# Nanobody design review: a DUF3168 domain-containing protein

Target, a DUF3168 domain-containing protein from Alphaproteobacteria: MRELSGDATSVLLRALGRRLGAAEWRIENLASDEWASVTFTGARHAVTLILGGADAAANADRFLDGLEAAEFRLRGHILADIALVQREDGMESVRLRIEALTVEES

Starting nanobody (VHH): QVQLQESGGGLVQAGGSLRLSCAASGRDFRVLLMGWYRQAPGKERELVATILDDALFTYADSVRGRFTIARDNAKNTVYLQMNSLNPEDTAVYYCNAIIRDFVTGRVNNYWGQGTQVTVSS

Structure prediction before any mutation:
Amino acid sequence: MRELSGDATSVLLRALGRRLGAAEWRIENLASDEWASVTFTGARHAVTLILGGADAAANADRFLDGLEAAEFRLRGHILADIALVQREDGMESVRLRIEALTVEES
Amino acid sequence: QVQLQESGGGLVQAGGSLRLSCAASGRDFRVLLMGWYRQAPGKERELVATILDDALFTYADSVRGRFTIARDNAKNTVYLQMNSLNPEDTAVYYCNAIIRDFVTGRVNNYWGQGTQVTVSS
Repeated sequence: MRELSGDATSVLLRALGRRLGAAEWRIENLASDEWASVTFTGARHAVTLILGGADAAANADRFLDGLEAAEFRLRGHILADIALVQREDGMESVRLRIEALTVEES
Repeated sequence: QVQLQESGGGLVQAGGSLRLSCAASGRDFRVLLMGWYRQAPGKERELVATILDDALFTYADSVRGRFTIARDNAKNTVYLQMNSLNPEDTAVYYCNAIIRDFVTGRVNNYWGQGTQVTVSS
């Protein structure tokens, strides 16, 4: 598949999926709100991930390690900020609330 | 107004195969992610498989190696090929999609009505 400039939500989800690798994961909730200024167009994203399986906690640790400094390839967009907002550990799951800010490359 | 419709369920003997399909229909939307979940009587709904845009997919451990998820973006359709079925796979199978609705500008989860898969021994 050829990567072209596309929807910010799609490219963000793809980048997060690559970082999660072989982990069992799913999206519990996702909201993306577009914003624009005189200079920039972008989006704010709130993503709730559920990591499952016996290795959920270890996979969450790996995903979060270095997350805020990680270099994400978002074709057509720049990741301006990404942060863990909340983590909740269950018996065989981990819930992660992530917030991200993307800016369109023009 | 976006709707998901599953098809392909039914009764099958143990060791057999089924292929489920789920199509998203409506106006002014984009499917971002699709997946399959299942729910057996008296149990909670559980993940079976998800697929992102073509290249990234995940499977529950209980179906790895037996089930294959695939997606046709031109048709907004996801497929689940289920091989080597056993009675423990008996459940209602639900299609799930994360969809951007361009009318509202929002991204939400959408669920199908479900299709019954029954595996006899």

The site combined a target helix, bearing D7, T9, L13, R14 and R18, with a strand running from W25 through L30. The nanobody's CDR1 and CDR2 met both elements, CDR3 reached the strand and the start of the helix, and framework residues lay against target E24 and R26.

All structures and binding changes here are computational predictions, not observations. Residues are numbered sequentially along each chain, without an antibody numbering scheme. Every change is in the binder, and each variant was compared with its parent, the best design up to that point.

## CDR2 and its neighbours along the helix and strand

The variant T50K, D54L, T58G ranked worse than the starting design. Both CDR2 threonines had grazed target W25, while binder D54 had no consistent partner. The variant could not be placed reliably, so its contacts offered no explanation, though a long, charged lysine may fit poorly beside the tryptophan.

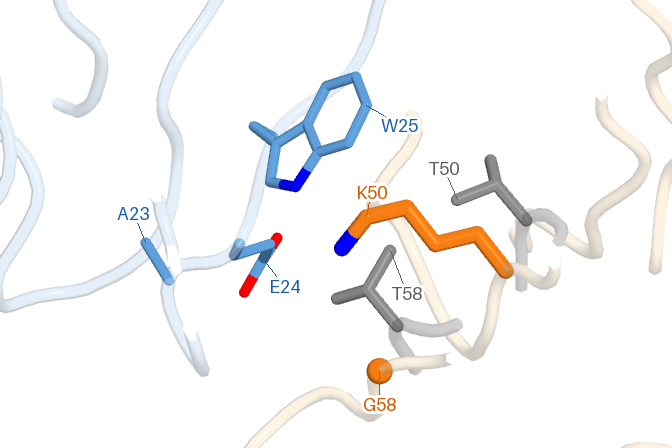
T50K and T58G near target A23, E24 and W25, with old side chains gray, new ones orange and target residues blue. The close-ups each come from a single predicted structure, whose polar contacts are dashed; the text follows the consensus of the predictions, so the two can differ.

Combining L52Y, D54R, L56Y and R100S also ranked worse. Binder L52 had rested against target L13 and W25, and L56 against target R14 and R18. R100, in CDR3, had a salt bridge to target D7 and a hydrogen bond to T9. No dependable pose emerged, but the tyrosines may have crowded the helix, and an arginine at 54 could have been repelled by the target's own.

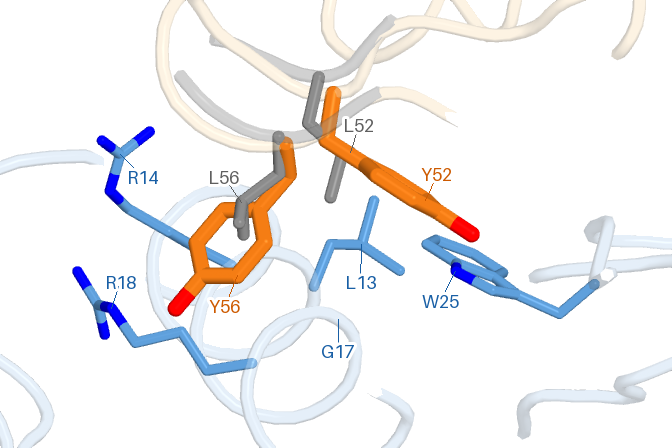
L56Y and L52Y laid onto the parent's pose near target L13, R14, R18 and W25.

With L56F, G105N and N109H, the design ranked worse, and its binding mode was uncertain. Position 56 again received a ring beside the target's arginines. In CDR3, G105 had skimmed target S32, and N109 had hydrogen-bonded to the backbone of target E28, a bond that histidine might not reproduce.

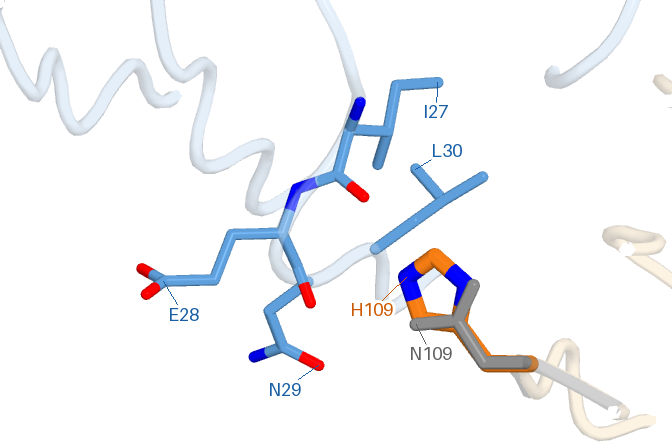
N109H beside target I27, E28, N29 and L30.

L32F, T50A and L52Y together ranked worse. Binder L32, in CDR1, had covered target T9 and L13, and L52 had touched that same L13, while T50 lay near target W25. Two aromatic rings may have been too bulky for this patch, although the pose was too uncertain to confirm it.

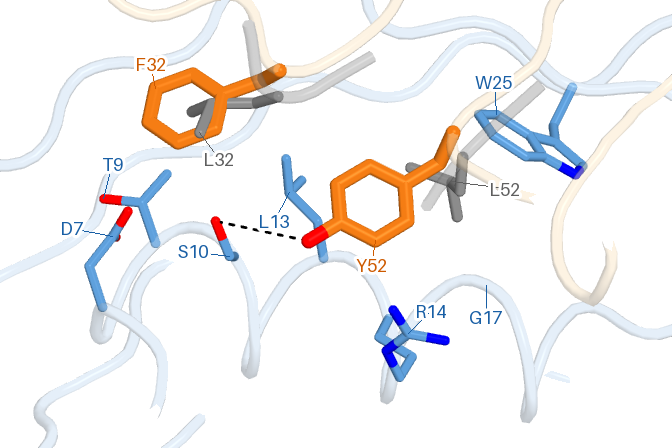
L32F and L52Y near target T9, S10, L13 and W25.

## CDR3 and the target strand

The changes D53V, I98E and V107D ranked worse. Binder I98 and V107 had made nonpolar contacts with target I27 and L30 respectively, and D53 had brushed target R14. There was no reliable new pose, but burying carboxylates against hydrocarbon side chains is usually costly and plausibly hurt here.

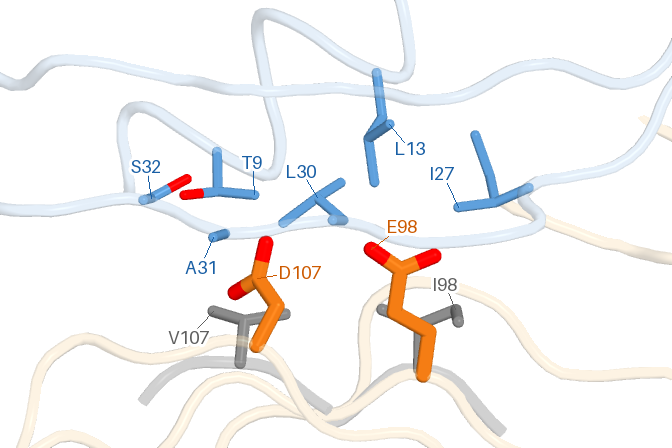
I98E and V107D laid onto the parent's pose near target I27, L30 and A31.

The pair V103G and V107I ranked far better and became the parent. Binder position 103 had no steady contact before or after, and I107 met target L30 just as valine had. Isoleucine's extra carbon may have filled that space more fully, or glycine may have eased the loop's shape. The contacts did not distinguish these possibilities.

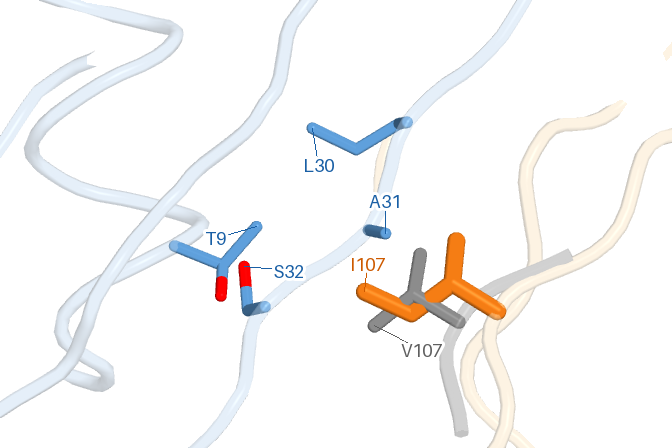
V107I beside target T9, L30, A31 and S32.

V31I, T58S and R100Y ranked better and were carried forward. Binder S58 kept threonine's hydrogen bond to the backbone of target A23 and its contact with W25, and added a bond to the W25 backbone. Y100 gave up arginine's links to target D7 and T9 to lie against G6, while position 31 stayed off the interface. Nearby, binder T50 settled against target W25, L47 reached target R26, and R30 bonded to the target G6 backbone. The closer fit around W25 may have contributed.

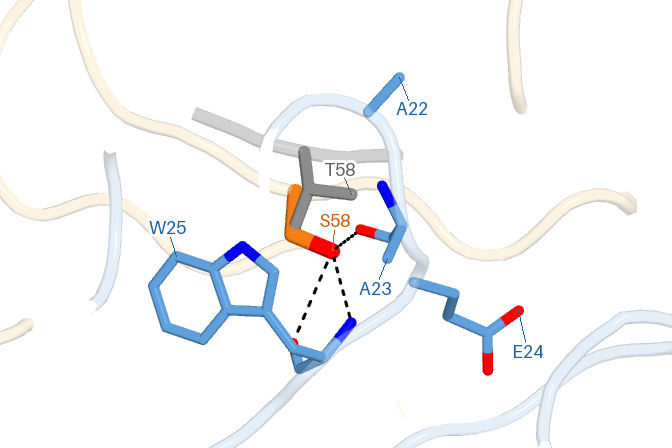
T58S beside target A22, A23, E24 and W25.

## CDR1 and CDR2 around the helix and W25

L32G with D53E ranked far worse. In the parent, binder L32 lay against target S10 and D53 formed a salt bridge with target R14. Glycine removed the leucine side chain, and glutamate kept the charge but lengthened its reach. Either could have disturbed the fit to the helix, and no trustworthy pose remained.

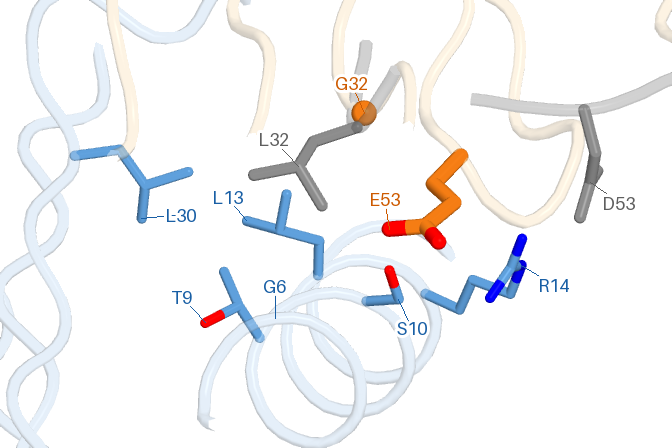
L32G and D53E laid onto the parent's pose near target S10, L13 and R14.

The variant F57Q, S58G, Y59E, G105Y ranked far worse, too. Binder F57, Y59 and G105 had only glancing contacts with target W25, E24 and S32 respectively, whereas S58 bonded to the backbone of target A23 and W25. The new pose was unreliable. Losing the serine hydroxyl was one plausible cost, and putting a glutamate near target E24 was another.

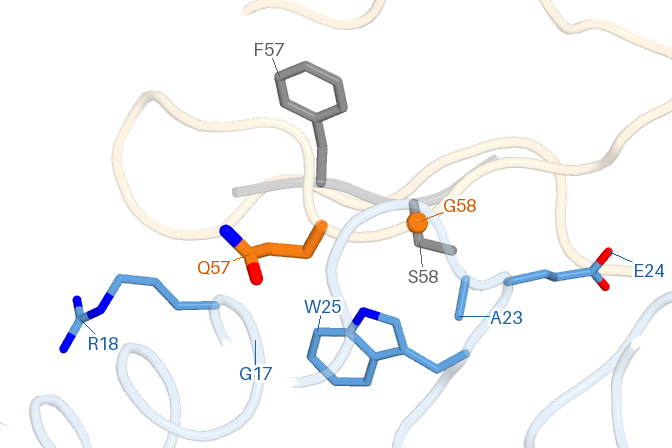
F57Q and S58G near target R18, A23, E24 and W25.

Changing R30S, T50A, D53S and Y59W together ranked far worse. Binder S30 lost arginine's salt bridge to target D7 and its bond to the G6 backbone, A50 left target W25, and S53 merely brushed target R14. W59 only grazed target R26, and S58 lost its bond to target A23. Shortening the side chains had removed charge pairing on the helix and packing on the strand at once, which probably explained the drop.

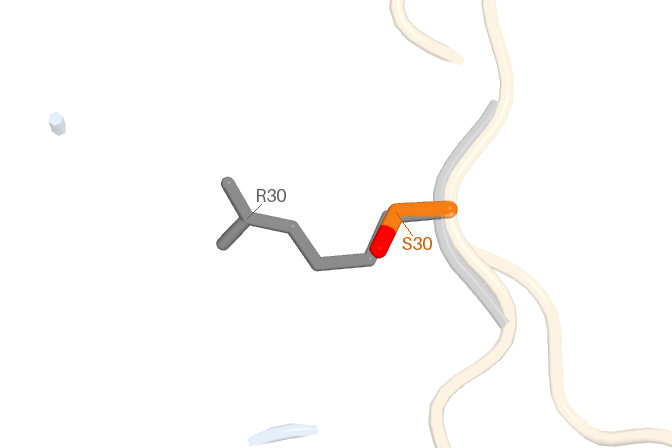
R30S with the old binder laid onto the new pose, where no target residue is close enough to be drawn.

R30L, L33F, T50E and S58M ranked far worse and could not be positioned with confidence. Leucine at binder position 30 could not pair with target D7. The other changes all enlarged side chains that had touched target W25, with L33 also contacting target I27. Crowding around the tryptophan, or the loss of polar partners, could have been responsible.

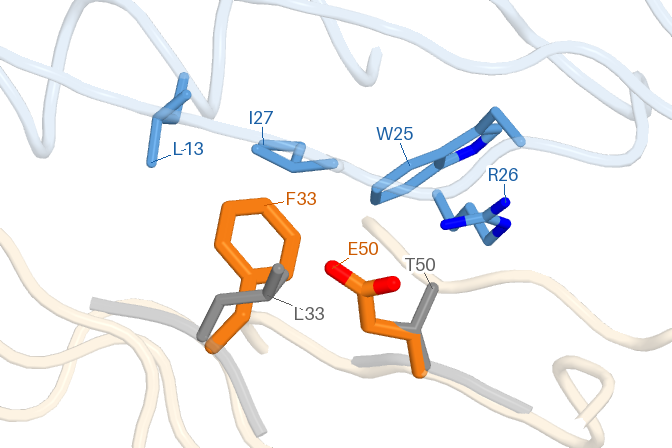
L33F and T50E laid onto the parent's pose near target L13, W25, R26 and I27.

## The target's N-terminal end and the adjoining helix

The set D28G, L33V, F57A and F102L ranked better, giving a new parent. Binder L102 reached target E3, where phenylalanine had found no stable partner. V33 withdrew from target W25 and only lightly touched L13 and I27, A57 still grazed W25, and position 28 remained out of contact.

Elsewhere, binder D53 gained a hydrogen bond to target S10 and T50 met target R26. Binder R30 traded its bond to target G6 for packing there, and L56 left target R14. The smaller side chains may have let the nanobody reseat, but no single change could be credited.

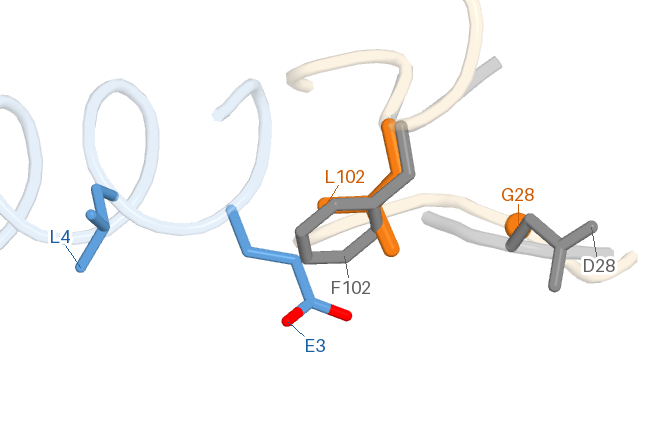
F102L and D28G, with target E3 and L4.

I98L and L102P ranked about the same, so the parent was kept. Binder L98 held target I27 but lost L30, and P102 only skimmed target R2 and E3. Binder R30 gained a hydrogen bond to target S10, perhaps offsetting those losses. Both positions appeared to tolerate another nonpolar residue.

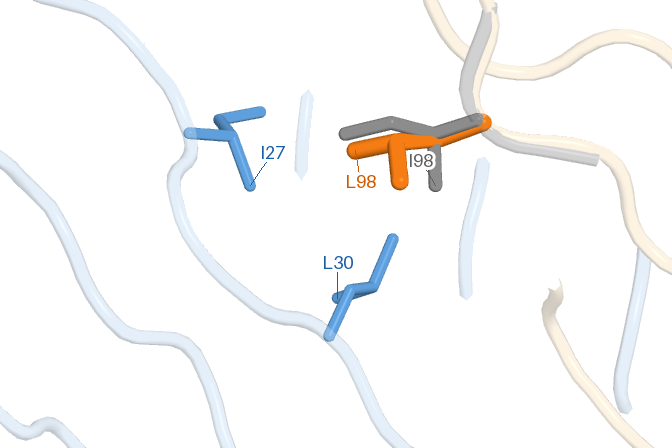
I98L beside target I27 and L30.

L56T with Y100R likewise ranked level with the parent and was not adopted. Binder T56 kept target G17 but lost R18. Y100 had lain across target R2, S5 and G6 and hydrogen-bonded to the R2 backbone, whereas arginine returned to target D7 and T9. Binder R30, L32 and L102 lost contact with target G6, S10 and E3 respectively. The restored polar bonds may have balanced the lost packing.

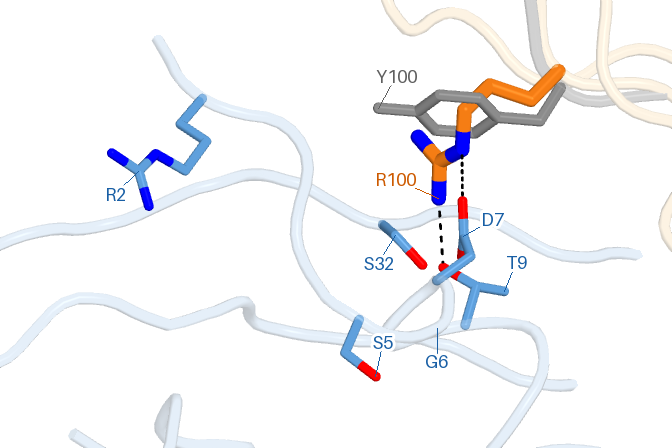
Y100R among target R2, S5, G6, D7 and T9.

The combination L32N, L56M, Y100L and G103S ranked far worse. Binder N32 hydrogen-bonded to target S10 and touched L30 but no longer covered T9, and M56 added target W25 to leucine's contacts. L100 retained only target G6, and S103 lost glycine's slight touch on target R2. Binder D54 also lost a salt bridge to target R18, and R30 no longer lay against target G6 and D7. The new contacts apparently did not make up for these losses along the helix.

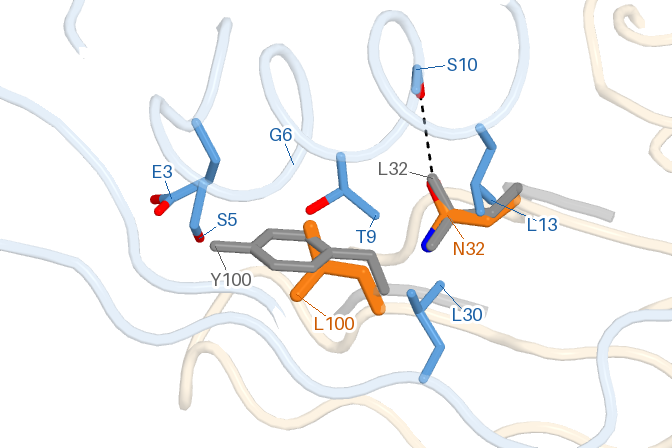
L32N and Y100L near target S5, G6, T9, S10 and L30.

L32Y, V33L, T104D and G105W ranked worse. Binder Y32 left target S10 but kept T9, reached L13 and L30, and bonded to the G6 backbone. L33 regained target W25 and W105 leaned on target R2, while D104 lost the backbone hydrogen bond that threonine had made with R2. Binder Y100 came away from target S5 and G6, and T50 from target R26. The larger side chains seemed to gain contacts at their neighbours' expense.

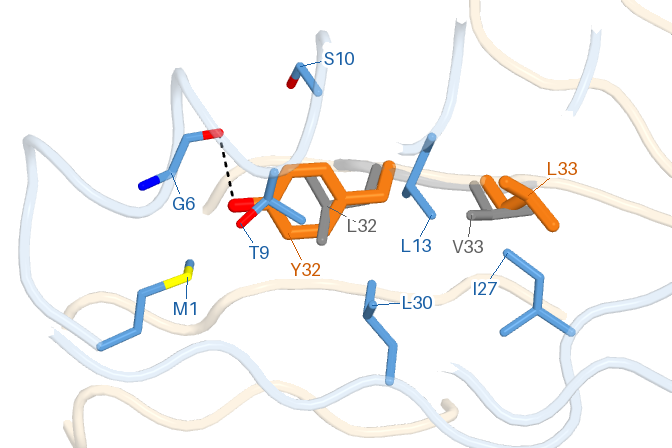
L32Y and V33L near target G6, T9, L13, I27 and L30.

## The interface as a whole

The best design carried D28G, V31I, L33V, F57A, T58S, R100Y, F102L, V103G and V107I. It ranked far better than the start, with a confidently predicted interface.

Its sequence: QVQLQESGGGLVQAGGSLRLSCAASGRGFRILVMGWYRQAPGKERELVATILDDALASYADSVRGRFTIARDNAKNTVYLQMNSLNPEDTAVYYCNAIIYDLGTGRINNYWGQGTQVTVSS

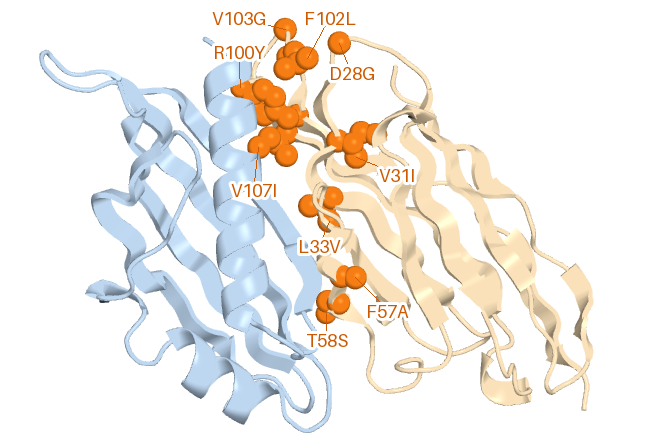
The final complex, with the target pale blue, the binder pale orange and side chains that differ from the start as orange spheres.

Because the changes came in groups, the preferences at individual positions remain inferences. Along the helix, the predictions favored leucines at binder 32 and 52, covering target T9, S10 and L13. They also favored aspartates at 53 and 54 facing target R14 and R18, and arginine at 30 beside target D7. Around target W25, they favored small hydroxyl side chains, T50 and S58, with framework Y37 and L47 against target R26.

In CDR3, the predictions favored aliphatic residues at 98 and 107 over target I27, L30 and A31, and glycine at 103 and 105. Position 100 accepted either tyrosine reaching target R2 or arginine pairing with target D7, the latter alongside threonine in place of leucine at 56.

The features to avoid were those found only in variants that ranked worse: aromatic rings at binder 32, 33, 52, 56 or 105, charges at 50, acids at 98 and 107, and any replacement tried for R30, D53 or D54.